# Designing a minibinder against a SpoIIAA-like protein

The target is a SpoIIAA-like protein from Flavobacteriaceae.

Target sequence: MRIEDSIYKDKYVKKITIEIGELYFFERFIVSEINEGAHFTWTIAEKIINHAYDHYGKDIKVVYIANRINTYNINPQDWLNFYKERHHLEGLAIVAYTKLGLMNVVLEKIFTQTRLKKFNNLDDAIKWALSLEDSRNLKATNEF

Starting binder: PSEYAKRRVRGAIRELRRNLAKVQTFDEMSDEFVRFFRKAQRYLPVEILNQHRFVAADIARAIAAGKNPDALYQQLNDLLN

Folding the sequences together gives this model.
């Protein structure tokens, strides 16, 4: 189910169109919906990280939800880069709907080894993201 | 890697091959690969381990396509030499 077709369509605070799809920024997490046949590269991941820093600040780790309503590819070599830099995320969720989507999750787990959570629907992924510790707390120290 | 490390990883490859022959779902397949890499990382430097990840991805694709992965399991063993 697309964000725009869900009960969450009025719950995101910012929508950004990137070259290969849409990013939906919620208060506590990001949802991506990537275009059919696109190639999700480390360059794209860096752009998403920069958008997250602009929105949440650099002191907050976010949960990232890949809502894979379409089939797209991730080069395994880029997954080595993602593995090195995964500490930028509080968590990673994949919502998979198709046989090809499930195969891509297998490949991703080979390179990331566990941190990735797979879901069959958007609601369960969002509930999981909300259940994590509040990673979006600003480091606000009141010296008064 | 030591001869001991190679022996341990060869055993893990045999276990992976045996278990992947029984899997019926993508979730089962991914669980077997995660189990293999948790064992292998105890014995292999990261560069060799990453070479195994690329071959493992080819094994996953072969199984999903109904192809025989036997040559790919041999490649996993060959990476230890």
């Amino acid at each position: 189910m697309r964000i725009e077709d869900s009960i969450y369509k009025d719950k995101y605070v910012k929508k950004i169109t990137i070259e290969i799809g849409e990013l939906y920024f919620f208060e506590r997490f990001i949802v991506s919906e990537i275009n059919e046949g696109a190639h999700f590269t480390w360059t794209i991941a860096e752009k998403i990280i920069n958008h997250a820093y602009d929105h949440y600040g650099k002191d907050i780790k976010v949960v990232y939800i890949a809502n894979r309503i379409n089939t797209y590819n991730i080069n395994p070599q880029d997954w080595l880069n993602f593995y090195k830099e995964r500490h930028h995320l509080e968590g990673l969720a994949i919502v998979a709907y198709t046989k090809l989507g499930l195969m891509n999750v297998v490949l991703e787990k080979i390179f990331t080894q566990t941190r990735l959570k797979k879901f069959n629907n958007l609601d369960d992924a969002i509930k999981w993201a909300l259940s994590l510790e509040d990673s979006r707390n600003l480091k606000a120290t009141n010296e008064f | 890697p030591s001869e001991y490390a190679k022996r341990r990883v060869r055993g893990a490859i045999r276990e992976l091959r045996r278990n992947l022959a029984k899997v019926q779902t993508f979730d089962e397949m991914s669980d077997e690969f995660v189990r293999f890499f948790r064992k292998a990382q105890r014995y292999l430097p990261v560069e060799i381990l990453n070479q195994h990840r690329f071959v493992a991805a080819d094994i996953a694709r072969a199984i999903a396509a109904g192809k025989n992965p036997d040559a790919l399991y041999q490649q996993l063993n060959d990476l230890l030499n």

All structures and binding effects described here are computed, and none has been measured.

## The faces of binder helices 2 and 3

The first variant changes the binder's N to I at position 50 and F to I at position 54. Predicted affinity is far lower. In the starting design, N50 rests against target L80, and F54 against target P76, Q77 and F111. The variant has no reliable pose, perhaps because isoleucine cannot cover the same surface as an aromatic ring.

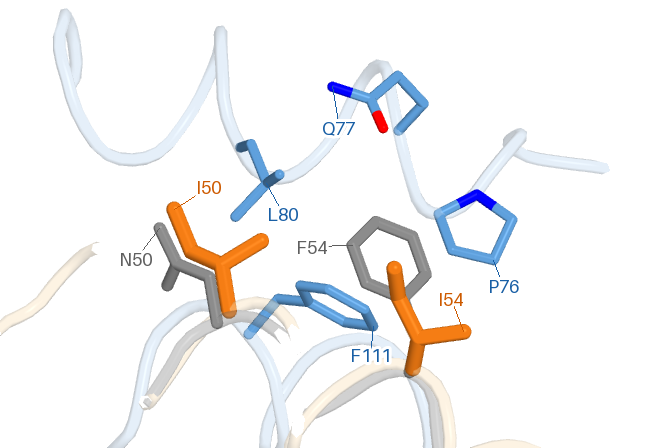
F to I at 54 and N to I at 50, overlaid on the earlier pose near P76, Q77, L80 and F111, with old side chains gray, new ones orange and target residues blue. Dashes in these pictures mark polar contacts in a single prediction; the text goes by what most predictions agree on, which may be fewer bonds.

Next come F to W at position 26 and R to E at position 61, and computed binding drops sharply. F26 lies across target K99, L102, M103 and V106, while R61 leans on target L107. Enlarging the ring and reversing the charge leaves no dependable placement in which to tell their effects apart.

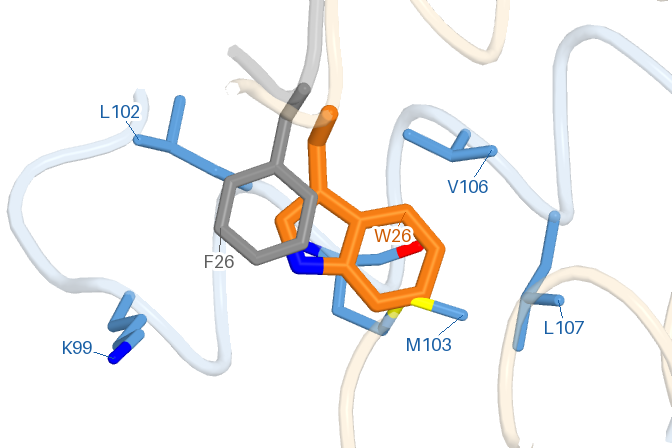
F to W at 26, overlaid on the earlier pose near target K99, L102, M103, V106 and L107.

With V to E at position 46 and H to L at position 52, the design comes out far ahead in the prediction. V46 has no steady partner, whereas E46 hydrogen bonds to target Q113, whose amide suits a carboxylate. Neither residue at 52 makes lasting contact. Elsewhere, binder A57 gains target F111, V34 shifts from target Q113 to K109, and F26 and F37 give up some packing. Neither change can be credited alone, and both carry forward in the new incumbent.

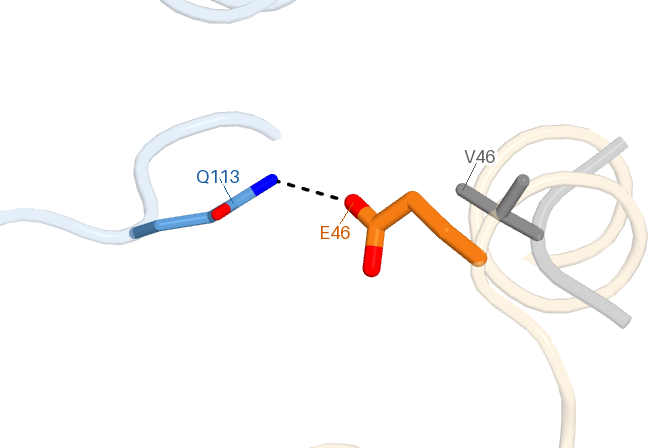
V to E at 46, beside target Q113.

## Around target residues 103 to 111

Changing V to W at position 34 and A to V at position 60 is expected to hurt. V60 reaches target V106 and L107, which alanine only grazes, but W34 loses valine's contact with target K109. The E46 hydrogen bond and some packing by binder S30 and R61 also disappear, suggesting that the added bulk shifts the fit.

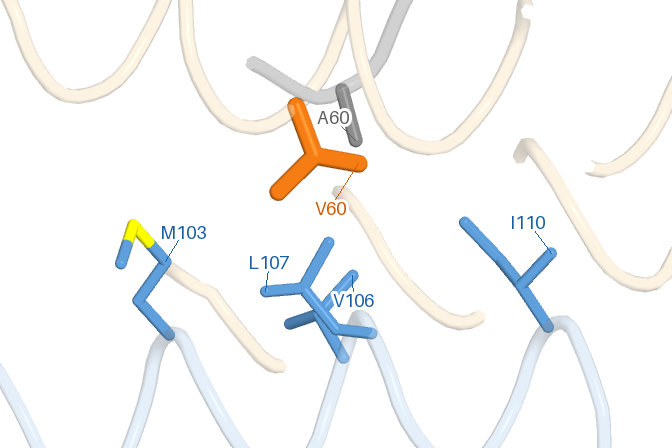
A to V at 60, among target M103, V106, L107 and I110.

The next variant takes D to G at position 31 and A to G at position 57. It falls well behind in the prediction. D31 only brushes target K109, and G31 has no steady partner. A57's methyl group sits against target F111, while G57 merely skims L107 and I110. Lost packing may combine with glycine's tendency to loosen helices.

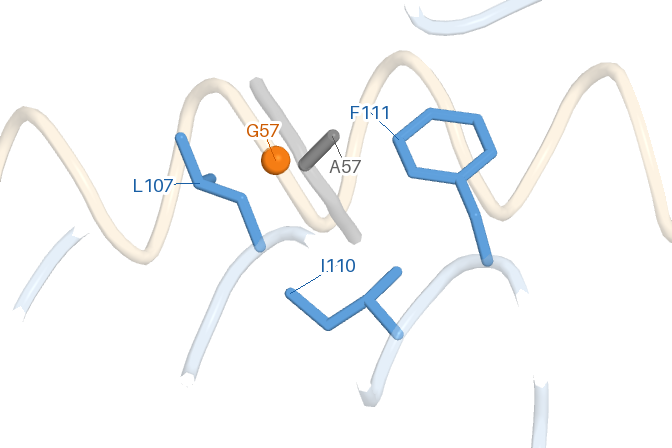
A to G at 57, near target L107, I110 and F111.

P to S at position 45 and A to L at position 56 give a much lower predicted affinity. P45 is a loop residue with no stable target contact, but A56 fits against target I110. No convincing pose emerges, possibly because leucine is too large there or because the loop needs proline's rigidity.

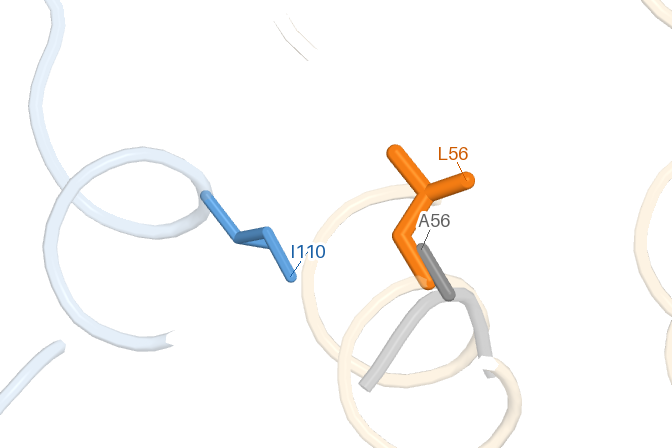
A to L at 56, next to target I110.

When F goes to R at position 33 and R to I at position 53, computed binding falls steeply. F33 covers target V106 and I110, a nonpolar surface poorly suited to a charge. R53 lies along target I110 and F111 and hydrogen bonds to the I110 backbone, which an isoleucine side chain cannot do. The variant's placement is uncertain.

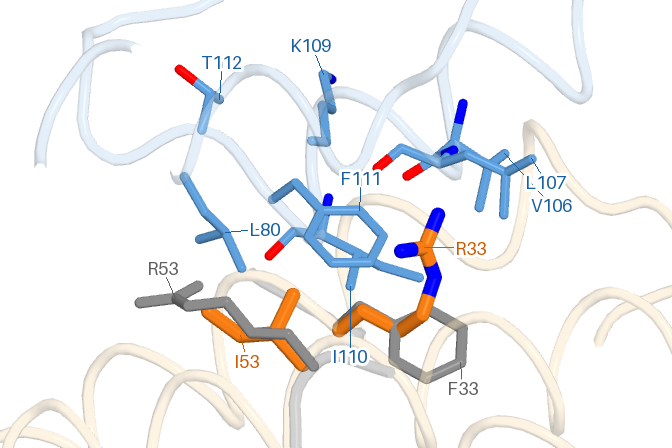
R to I at 53 and F to R at 33, overlaid on the earlier pose near target V106, I110 and F111.

D to N at position 27 with R to W at position 61 is expected to hurt considerably. In the incumbent, D27 forms a salt bridge with target K118, and R61 stretches along target M103 and L107. Asparagine removes the charge, and tryptophan replaces a flexible chain with a rigid ring. Either could explain the lack of a credible pose.

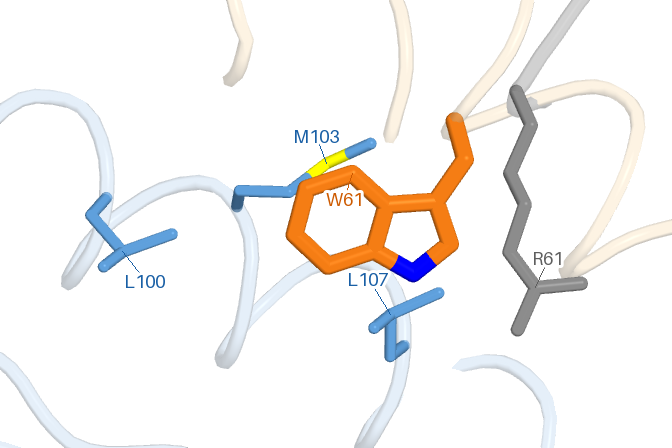
R to W at 61, near target L100, M103 and L107.

## Beside target K109 and K118

Changing S to G at position 30 and P to V at position 69 makes computed binding go up. S30 sits against target V106 and K109, which glycine scarcely reaches, and loop position 69 has no steady partner before or after. Binder D31 now forms a salt bridge with K109, perhaps because the smaller neighbor makes room. R61 loses target M103, and the E46 hydrogen bond goes too, so that bond appears dispensable. This variant becomes the incumbent, keeping both changes.

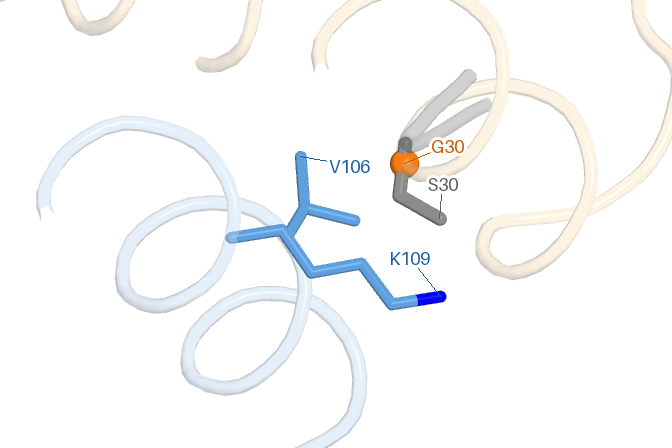
S to G at 30, facing target V106 and K109.

G to D at position 30 and R to F at position 53 leave the design far behind in the prediction, without a trustworthy pose. Aspartate puts a charge where glycine just skirts target V106 and K109. Phenylalanine might mimic R53's packing, but its ring cannot hydrogen bond to the backbone of target I110.

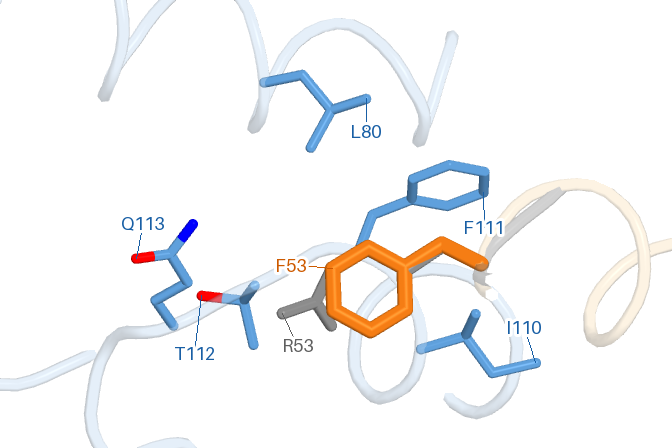
R to F at 53, overlaid on the earlier pose near target L80, I110, F111 and Q113.

For D to W at position 27 with V to Y at position 34, predicted affinity is much lower. W27 spreads over target V105, K109, L116, K117 and K118 but gives up the K118 salt bridge. Y34 only grazes target K109 and Q113 to R115, where valine sits firmly on K109. Broader contact seems a poor substitute for charge pairing and a close fit.

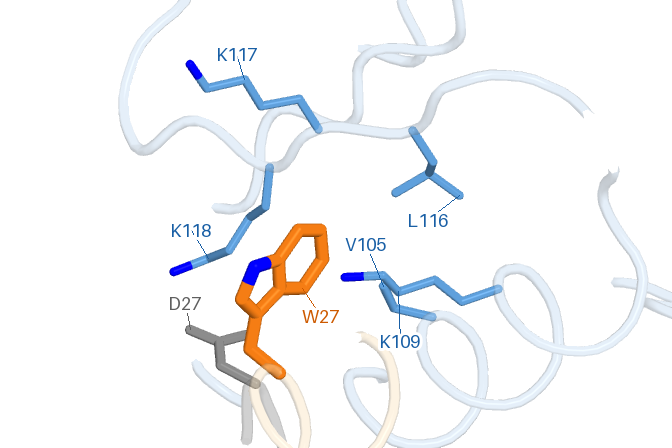
D to W at 27, against target V105, K109, L116, K117 and K118.

## The binder's aromatic residues and R53

The following variant has F to H at position 33 and F to M at position 54. Computed binding goes down a long way. H33 keeps target I110 but loses V106, and M54 keeps target F111 but loses Q77 and L80. A smaller, polar ring and a slender chain probably cover these surfaces less well than phenylalanines do.

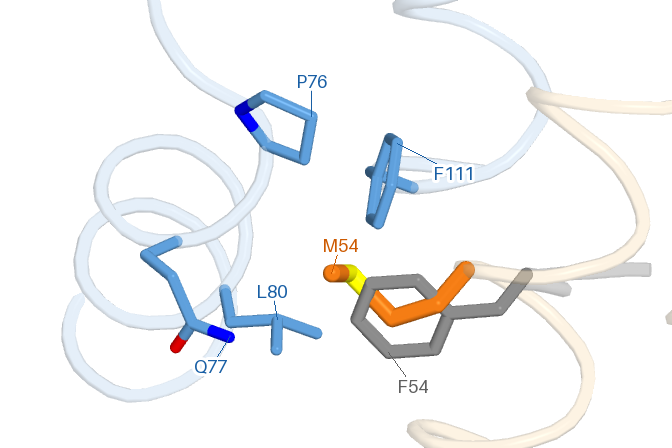
F to M at 54, near target P76, Q77, L80 and F111.

F to W at position 33 and A to G at position 56 leave predicted affinity essentially unchanged, and the incumbent stays. W33 holds target I110 but not V106, G56 loosens alanine's contact with I110, and binder F37 now packs there. That may compensate, and it suggests that losing V106 is not by itself the problem with H33.

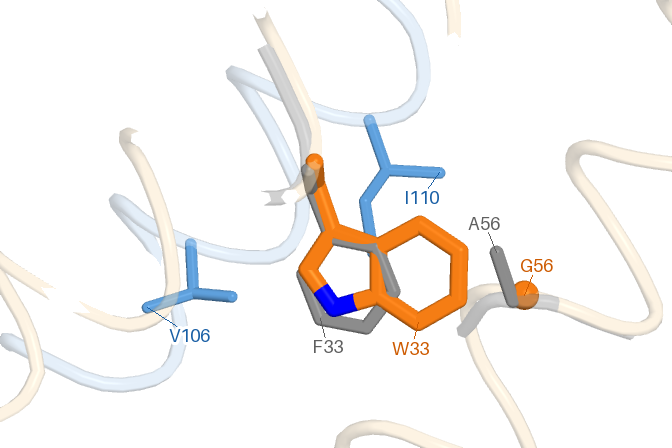
F to W at 33 and A to G at 56, beside target V106 and I110.

Changing N to Q at position 50 and R to V at position 53 is expected to hurt badly. Glutamine lengthens the side chain that meets target L80, while valine lacks both arginine's reach toward target F111 and its hydrogen bond to I110. Again the binder finds no reliable placement.

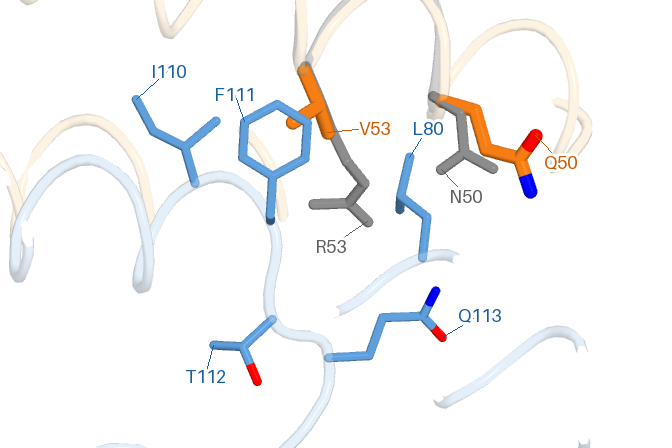
R to V at 53 and N to Q at 50, overlaid on the earlier pose near target L80, I110 and F111.

With F to W at position 26 and F to L at position 37, the design is about level in the prediction and is not kept. W26 covers target L102, M103 and V106 just as phenylalanine does, and L37 settles onto target I110, which F37 only brushes. This tolerance points toward E61 as the trouble in the earlier W26 variant, although the backgrounds differ.

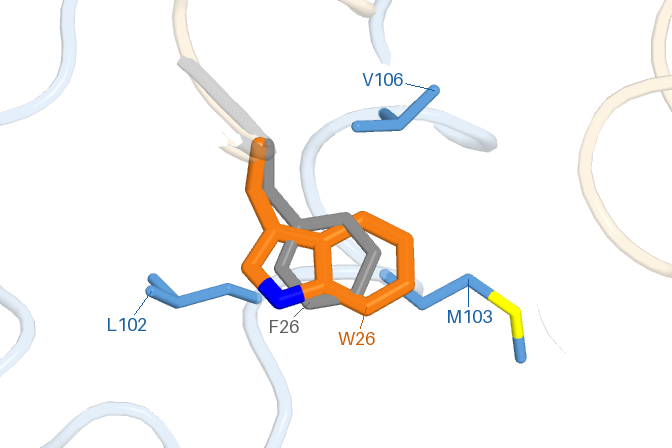
F to W at 26, against target L102, M103 and V106.

R to F at position 53 together with F to I at position 54 sends computed binding sharply down. The pair removes the hydrogen bond to target I110 and the ring that spans target Q77, L80 and F111. No pose is convincing, as with every other replacement of R53, though each comes with a second change.

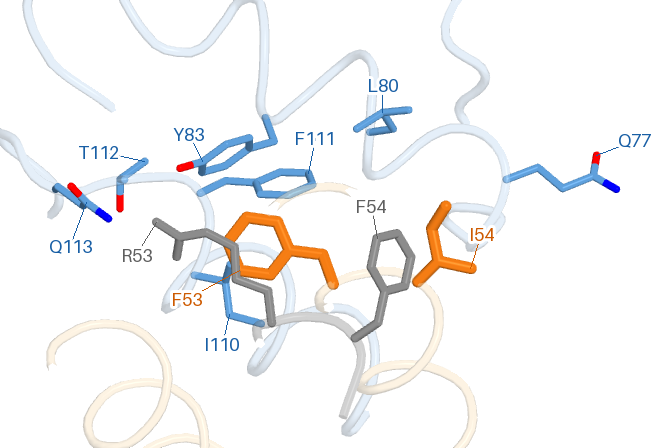
R to F at 53 and F to I at 54, near target Q77, L80, I110 and F111.

## What this target wants

The best design combines E46, L52, G30 and V69. Its predicted affinity is far higher than that of the starting binder, and its interface is modelled with confidence.

Final binder: PSEYAKRRVRGAIRELRRNLAKVQTFDEMGDEFVRFFRKAQRYLPEEILNQLRFVAADIARAIAAGKNVDALYQQLNDLLN

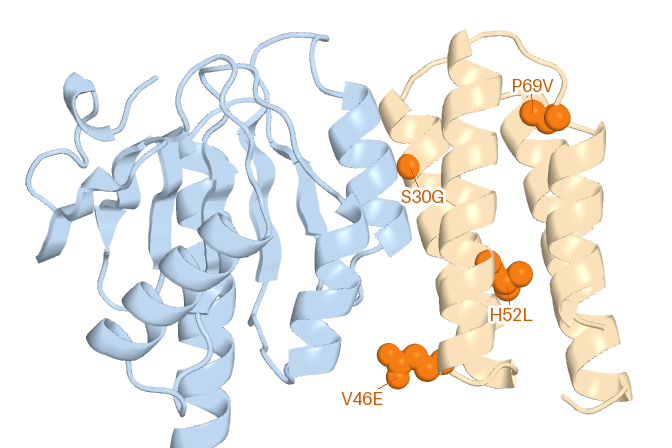
The final complex, with the target pale blue, the binder pale orange and side chains that differ from the start as orange spheres.

The predictions favor nonpolar cover over target L102, M103, V106, I110 and F111. That means large aromatics at binder positions 26 and 33, where tryptophan appears tolerated, M29 against V106, and phenylalanine at 54. They favor arginine at 53 for its hydrogen bond to the target backbone, N50 beside target L80, and R61 along target L107. At the edge, acidic D27 and D31 pair with target K118 and K109.

Compact side chains suit the remaining contacts: glycine at 30, valine at 34, and alanine at 57 and 60, with alanine or glycine at 56. Because all changes come in pairs, these preferences are inferences. The predictions argue against replacing R53, F54 or R61, removing the charge at 27, putting polar residues at 33, and adding bulk at 34 or 56.